Designing a minibinder against MutT

The chemical problem at this site is to cover a surface that mixes charge with grease. The target, DNA mismatch repair protein MutT from Actinomycetes (possibly one domain of it), sets acidic and basic side chains among valines and aromatic rings, spread over strands, loops and helices. Burying a nonpolar group generally pays, while burying a charge without a partner costs.

Target sequence: MPTVEEVSAGGVIVDMSRSDLPVAIIARYNRGGRLEWCLPKGHPEGVESNEQAAEREVEEETGIEGRILTPLGSIDYWFTVPRYRVHKTVHHFLLTATGGYLTIEKDPDHEAVDVAWVPLAELTNRLSFPNERRIAQLAREALPRYLKG

Starting binder, a 76-residue minibinder: MDEEEIKEVKKELKEAYKKLVKDYKENKKPQGISKKDMLSILFDVANKYAKNEEDFKEVLRFFIYVSDKISGDFFQ

Modelled complex:
Amino acid sequence: MPTVEEVSAGGVIVDMSRSDLPVAIIARYNRGGRLEWCLPKGHPEGVESNEQAAEREVEEETGIEGRILTPLGSIDYWFTVPRYRVHKTVHHFLLTATGGYLTIEKDPDHEAVDVAWVPLAELTNRLSFPNERRIAQLAREALPRYLKG
Amino acid sequence: MDEEEIKEVKKELKEAYKKLVKDYKENKKPQGISKKDMLSILFDVANKYAKNEEDFKEVLRFFIYVSDKISGDFFQ
Repeated sequence: MPTVEEVSAGGVIVDMSRSDLPVAIIARYNRGGRLEWCLPKGHPEGVESNEQAAEREVEEETGIEGRILTPLGSIDYWFTVPRYRVHKTVHHFLLTATGGYLTIEKDPDHEAVDVAWVPLAELTNRLSFPNERRIAQLAREALPRYLKG
Repeated sequence: MDEEEIKEVKKELKEAYKKLVKDYKENKKPQGISKKDMLSILFDVANKYAKNEEDFKEVLRFFIYVSDKISGDFFQ
């Protein structure tokens, strides 16, 4: 059975100028009609690197401009559709906020229904997906080396 | 597929997702949304637009993209 490879990039964008180190996250409705909070992500376009896609997708979905600090790793999973096996990989990055304002208006697909700043300490409790909670923990571990001592 | 067909495929996938969620919210699907319901969206759109195996793969890629944007964990 042939494999289809699908790649996305996104991440954890932190406002390092605030003492609670808030992260911008987005909300969508799940298949059960409940609101789910998740990390921004999307597909690379054209010749973009995963880092470039992460910066662009974070800004499109949250309104917040950011710069890559470091990779946080990837989430991958497999599922089957008739005739194909799908391998989905999401590359996550830690970003520092450099500008912008929270808005859902920049997303061309208009699929997110909300966006919010969430203190880093609360991020794991606010994210709806176990794999993204693991990424949030990696962000908490990585971030101190980018803070002023 | 050409750029206009791709645009229509993306639109139809998103509209079908929204309808499925709306039907759930209106208690037309009290057990929630199944993987079978989601895959029906894929095949309905592919049957309409895909003329060959390469077209089907393109529809599949956009199906995965749309499901990620709407529910980032549906197939996880």

Every structure and outcome here is computed, and nothing is measured at the bench. Each design makes one or more swaps in the incumbent, the best binder so far, and is compared with it.

Problem. Design 1 swaps I to M at position 64, in helix 3. A colleague expects weaker binding than the incumbent's. Is that the prediction?

Solution. Yes, it is predicted to bind more weakly. I64 rests against the target's E6, F79 and V86, whereas the variant cannot be placed reliably. Branched isoleucine may fill this spot better than flexible methionine. The starting binder stays.

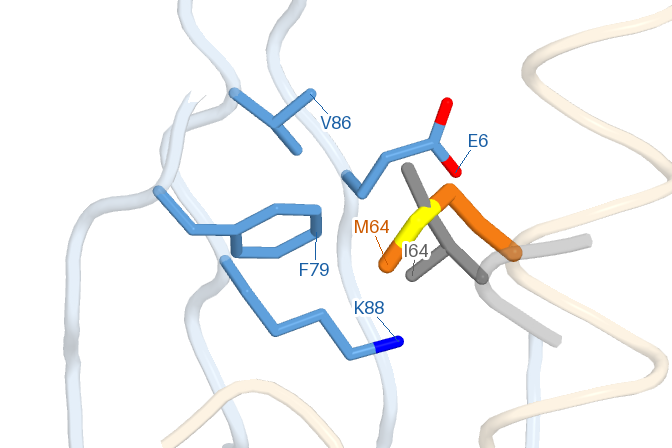
I to M at position 64 near target E6, F79, V86 and K88, with the old side chain gray, the new one orange and target residues blue. These views use one predicted model apiece and draw its polar contacts as dashes; the description keeps to bonds found in a majority of the models.

Problem. Design 2 swaps E to M at position 53 and R to W at position 61, both in helix 3. Which is predicted to bind more tightly, variant or incumbent?

Solution. The incumbent, by a wide margin. E53 forms a salt bridge with target R83 and a hydrogen bond with Y84, while R61 pairs with target E6 and hydrogen-bonds to the E5 backbone. The variant has no trustworthy pose. Losing these charges is a plausible cause, though the swaps cannot be judged separately.

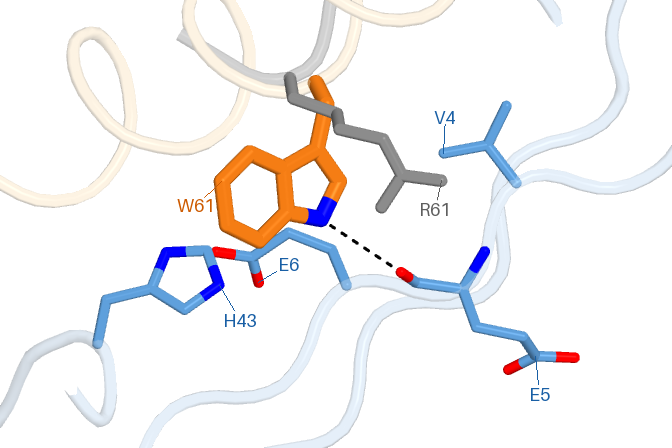
R to W at position 61, with target V4, E5, E6 and H43.

Problem. Design 3 swaps Y to R at position 65, in helix 3. Is predicted binding unchanged?

Solution. No, it goes up. Y65 lies against target H43 and hydrogen-bonds to D109. R65 gives up that bond, keeps H43 and forms a salt bridge with target E6, whose acid probably favors a positive neighbor. This design becomes the incumbent.

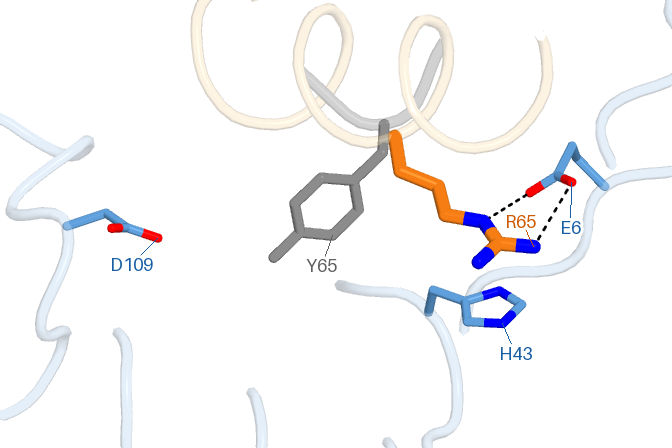
Y to R at position 65, with target E6, H43 and D109.

Problem. Design 4 swaps K to R at position 14, in helix 1. Is a colleague right to expect weaker binding?

Solution. No, predicted binding is comparable. K14 already pairs with target D109, and R14 also reaches E111. Meanwhile the binder's I33 and K35 lose contacts with target R31, which may offset the gain. The incumbent keeps lysine.

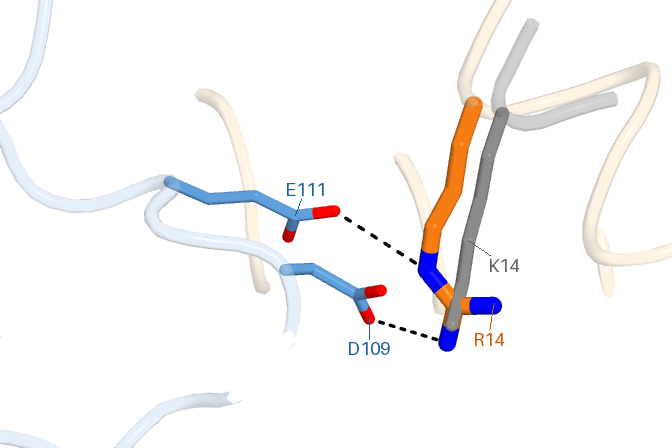
K to R at position 14, with target D109 and E111.

Problem. Design 5 swaps S to H at position 34, in a loop, and E to H at position 53. Compare it with the incumbent: which should bind more tightly?

Solution. The prediction favors the incumbent. S34 only grazes target R31, and H34 finds no lasting partner. H53 merely brushes target R83 and Y84, without glutamate's salt bridge and hydrogen bond. That loss seems the likelier cause, although neither swap is tested alone.

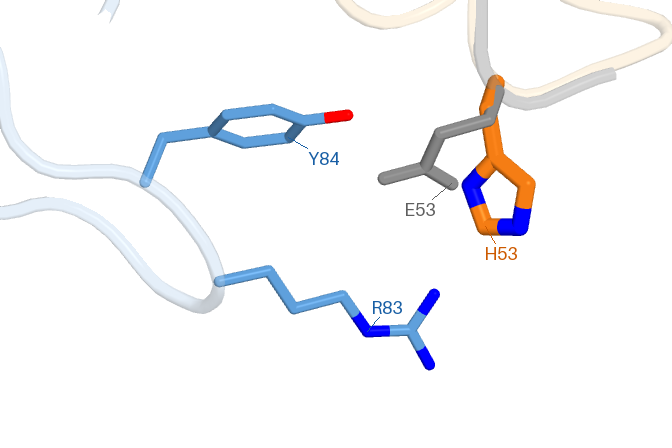
E to H at position 53, with target R83 and Y84.

Problem. Design 6 swaps I to M at position 33, in a loop, and L to F at position 60, in helix 3. Do these leave predicted binding unchanged?

Solution. No, it falls steeply. I33 holds target R31 through packing and backbone hydrogen bonds, and L60 nestles among target V4, V81 and Y84. The variant's placement is too uncertain to read. A ring may crowd that nonpolar patch, but the loop swap could also be responsible.

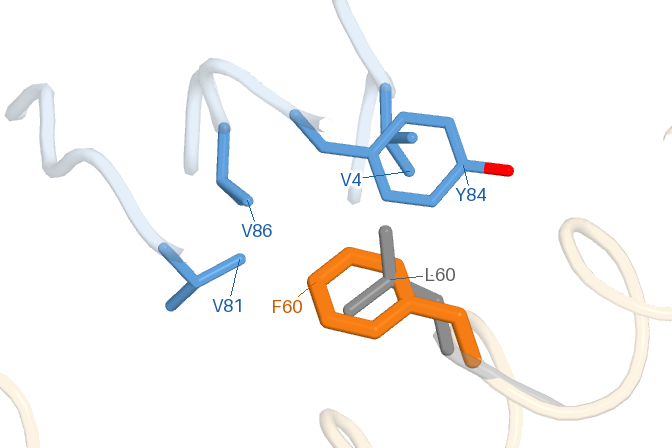
L to F at position 60, with target V4, V81, Y84 and V86.

Problem. Design 7 swaps Y to V at position 24, in helix 1, and S to V at position 71, in helix 3. A colleague thinks it will bind more poorly. Do you agree?

Solution. The prediction is for much stronger binding. Y24 hydrogen-bonds to the backbone of target G32, while V24 simply packs there. Position 71 stays marginal, skimming target R31 before and Y29 through R31 afterward. The binder's V21 and K25 now engage target Y29, so helix 1 may sit better against this region. Credit cannot be divided, and both swaps enter the incumbent.

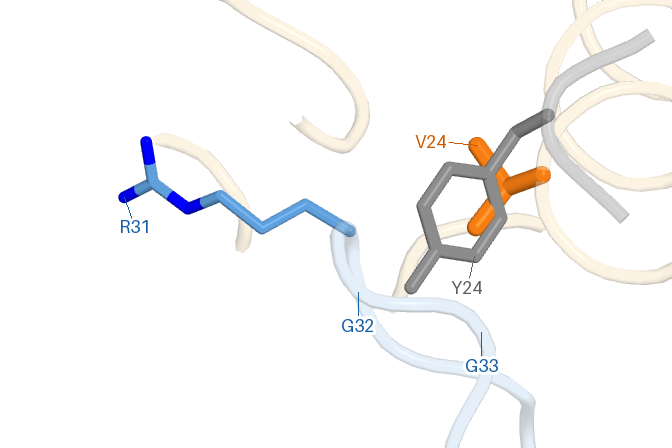
Y to V at position 24, with target R31, G32 and G33 and the old binder laid onto the new pose.

Problem. Design 8 swaps F to L at position 43, in helix 2. Which has the tighter predicted binding, variant or incumbent?

Solution. The variant. Both side chains lean on target P82, so the local contact does not explain the gain. Elsewhere, the binder's K14 acquires a salt bridge with target E111, perhaps because the smaller leucine lets the binder settle differently. L43 is carried forward.

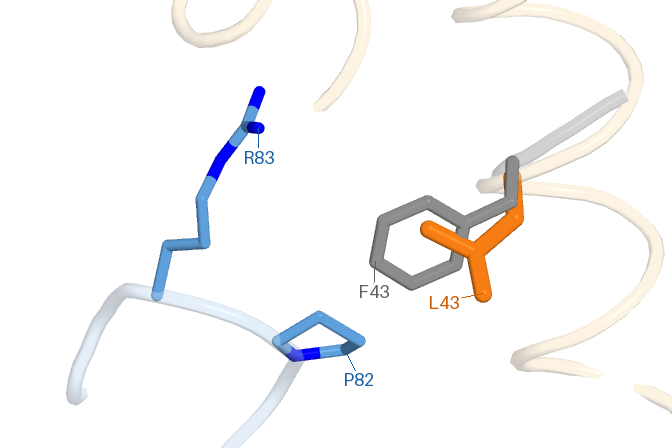
F to L at position 43, with target P82 and R83.

Problem. Design 9 swaps K to R at position 18, in helix 1. Is binding expected to stay the same?

Solution. Yes, it is predicted to be about the same. K18 hardly reaches target E111, and R18 makes only glancing contact with D109, H110 and E111. Keeping the charge at this fringe position seems to change little, and the incumbent stands.

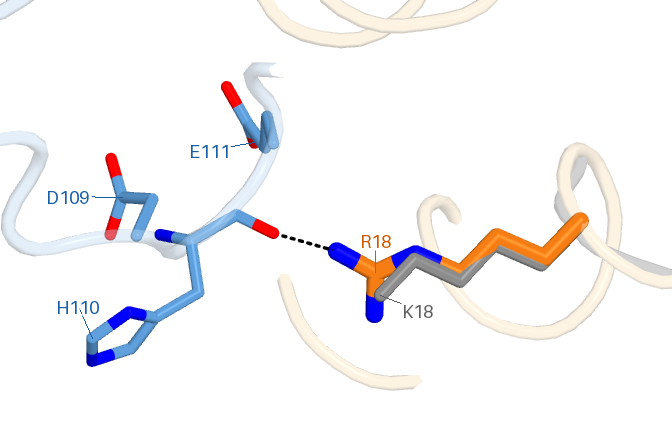
K to R at position 18, with target D109, H110 and E111.

Problem. Design 10 swaps F to H at position 56, in helix 3, and F to Q at position 74, in the tail loop. Is it true, as a colleague suspects, that predicted binding is poorer?

Solution. Yes. H56 keeps phenylalanine's packing against target R83 and Y84 and adds a hydrogen bond to R83. Q74, like F74, packs and hydrogen-bonds with target R31. However, the binder's K14 loses target E111, and its K35 loses the T80 backbone. The polar replacements may not repay the lost nonpolar surface, so both phenylalanines stay.

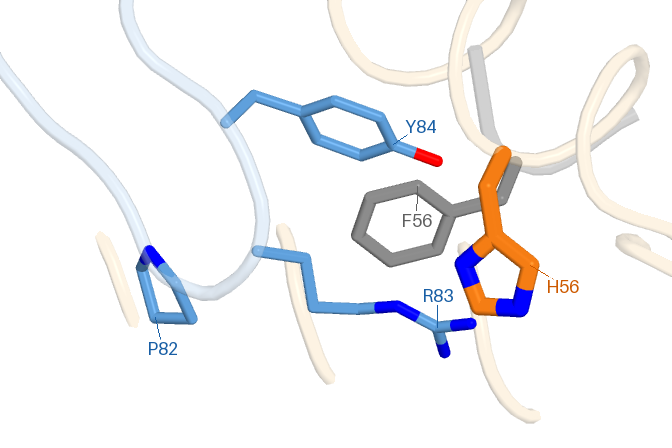
F to H at position 56, with target P82, R83 and Y84.

Problem. Design 11 swaps R to K at position 61 and I to Y at position 70, both in helix 3. Does it or the incumbent bind more tightly in the model?

Solution. The incumbent does. K61 still touches target V4 and E6 but lacks arginine's salt bridge and its bond to the E5 backbone, suggesting that charge alone is insufficient. Y70 keeps isoleucine's contact with target E111 and bonds to the D109 backbone, while the binder's K14 loses E111. Either swap could be the cause.

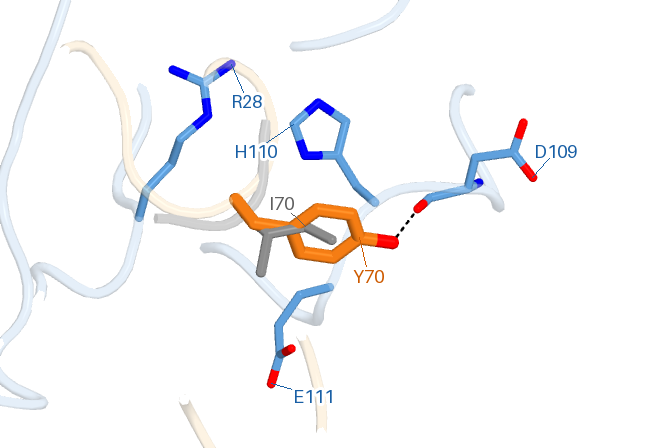
I to Y at position 70, with target R28, D109, H110 and E111.

Problem. Design 12 swaps K to Q at position 14 and V to D at position 21, both in helix 1. Is predicted binding unaffected?

Solution. No, it drops sharply. Neutral Q14 gives up lysine's salt bridges with target D109 and E111. D21 scarcely meets target Y29, against which valine packs, and the binder's K25 loses its hydrogen bond to Y29. Both swaps plausibly loosen helix 1, and neither is kept.

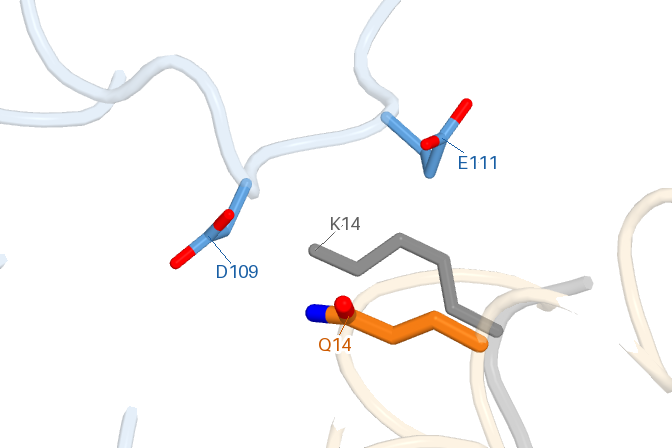
K to Q at position 14, with target D109 and E111.

Problem. Design 13 swaps K to R at position 14 and D to E at position 68, in helix 3. A colleague anticipates weaker binding. What is your opinion?

Solution. It is predicted to bind more strongly. R14 retains the salt bridges to target D109 and E111 and adds packing against D109. E68 keeps aspartate's salt bridge to target K88, loses a backbone bond to R28, and reaches S8 and K41. Since R14 alone makes little difference in design 4, the longer acid may matter more, but that comparison uses an earlier incumbent. Both swaps are carried forward.

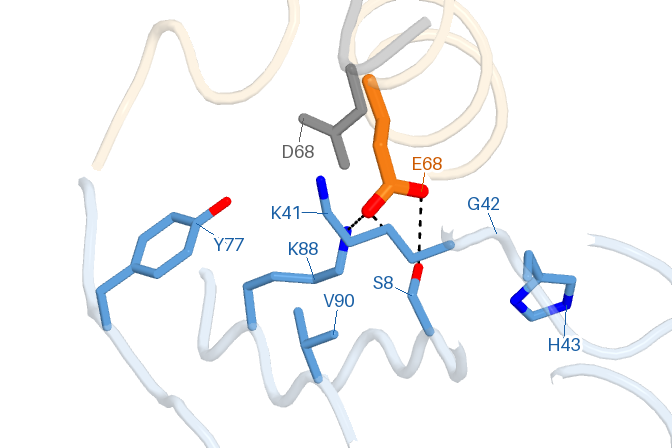
D to E at position 68, with target S8, K41, Y77 and K88 among the residues drawn.

Problem. Design 14 swaps K to L at position 57, in helix 3. Which is predicted to hold the target more tightly, variant or incumbent?

Solution. Neither; they look about equal. Both side chains lie against target Y84, which suggests that lysine contributes its carbon chain more than its charge. Some nearby packing is lost at little apparent cost. The incumbent remains.

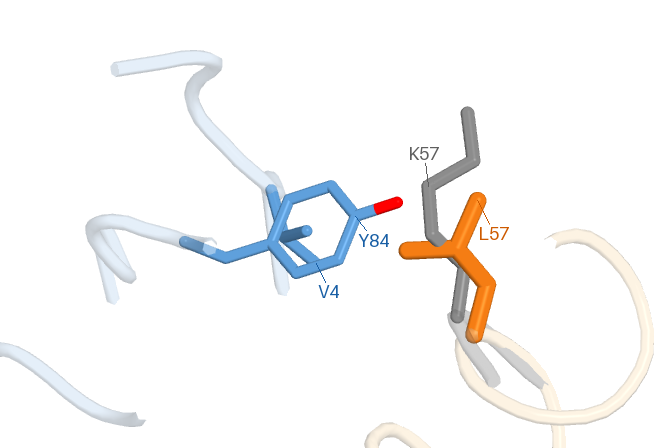
K to L at position 57, with target V4 and Y84.

Problem. Design 15 swaps R to Y at position 65. Does this leave predicted binding unchanged?

Solution. No, it goes down. Tyrosine still packs against target E6 and H43, but offers E6 only a hydrogen bond in place of a salt bridge and drops the hydrogen bond to H43. Together with design 3, this points to the value of a charged partner for E6. R65 stays.

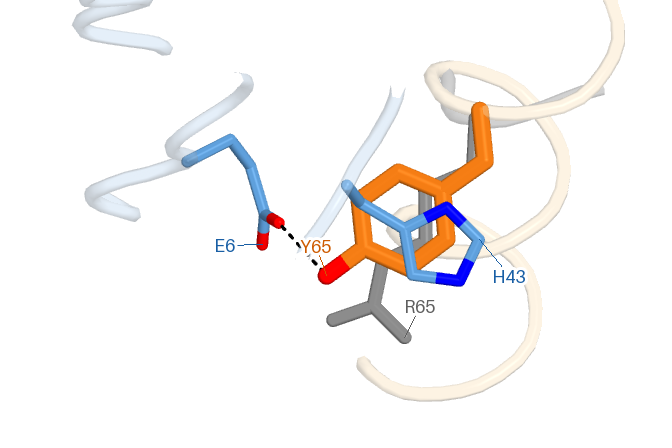
R to Y at position 65, with target E6 and H43.

Problem. Design 16 swaps L to F at position 43 and R to T at position 61. Is a colleague's forecast of poorer binding borne out?

Solution. Yes, in the model. F43 touches target P82 as leucine does, though design 8 favors leucine. Short T61 hardly reaches target E6 and gives up arginine's contacts with V4 and E5. The binder's L42 and L60 also lose packing. Both swaps may contribute, and neither is adopted.

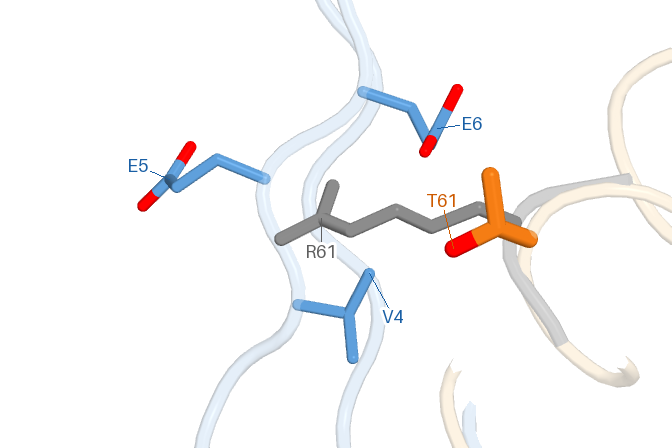
R to T at position 61, with target V4, E5 and E6.

Problem. Design 17 swaps F to E at position 56 and R to H at position 65. Set beside the incumbent, which is expected to bind more tightly?

Solution. The prediction goes to the incumbent. Where F56 only packs, E56 forms a salt bridge with target R83 and a hydrogen bond with Y84. Yet the binder's E53 loses those same interactions, so the new acid appears just to replace it. H65, like tyrosine, hydrogen-bonds to target E6 without a salt bridge. The effects cannot be separated.

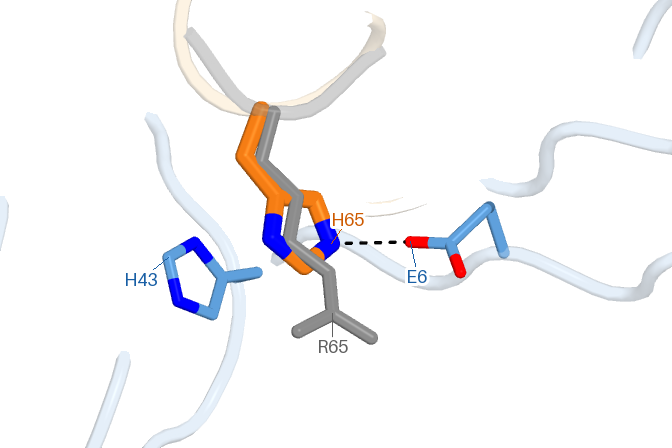
R to H at position 65, with target E6 and H43.

Problem. Design 18 swaps E to D at position 53 and L to N at position 60. Does predicted binding hold steady?

Solution. No, it is far weaker. Shorter D53 keeps the salt bridge to target R83 but loses Y84. N60 touches target V81 and bonds to the P82 backbone, abandoning leucine's contacts with V4, Y84 and V86. The binder's L39 and L42 also lose V81. An amide probably suits this greasy patch poorly, though the shorter acid may share the blame.

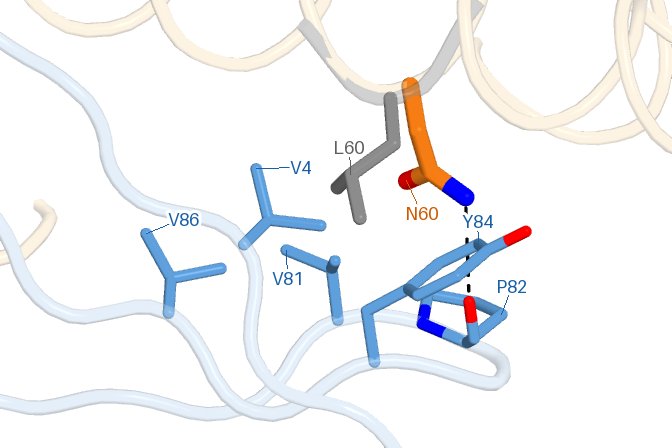
L to N at position 60, with target V4, V81, P82, Y84 and V86.

The best binder overall is design 13, which carries R14, V24, L43, R65, E68 and V71. It has a confidently modelled interface and is predicted to bind far better than the starting binder.

Final sequence: MDEEEIKEVKKELREAYKKLVKDVKENKKPQGISKKDMLSILLDVANKYAKNEEDFKEVLRFFIRVSEKIVGDFFQ

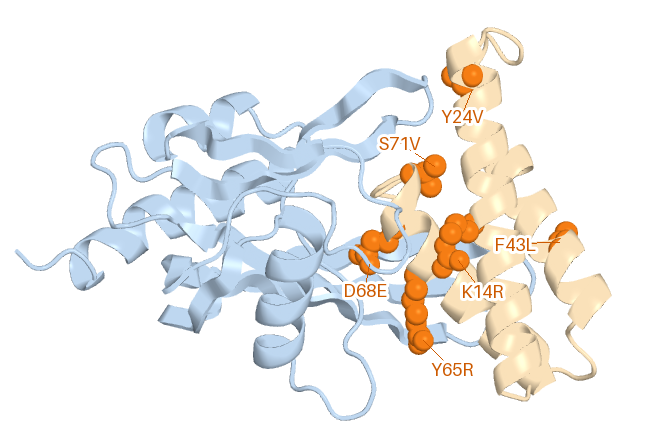
The whole final complex, with the target pale blue, the binder pale orange and side chains that differ from the start as orange spheres.

The predictions favor a binder whose helix 3 lays aliphatic side chains on the target's strands: leucine at position 60 among V4, V81, Y84 and V86, and isoleucine at 64 against F79 and V86. Around them they favor long, matched charges: arginines at 61 and 65 for target E6, and glutamates at 53 for R83 and at 68 for K88. Helix 1 does best with lysine or arginine at 14 for target D109 and E111, and valines at 21 and 24 beside Y29 and G32, the latter tested only alongside V71. Leucine is preferred at 43 against target P82, while positions 18 and 57 tolerate the swaps tried.

The predictions argue against methionine at 64 and tyrosine at 65. Less certainly, because the evidence comes from paired swaps, they discourage bulky or polar residues at 60, polar residues at 21, 56 and 74, and shortening or neutralizing the charges at 53 and 61.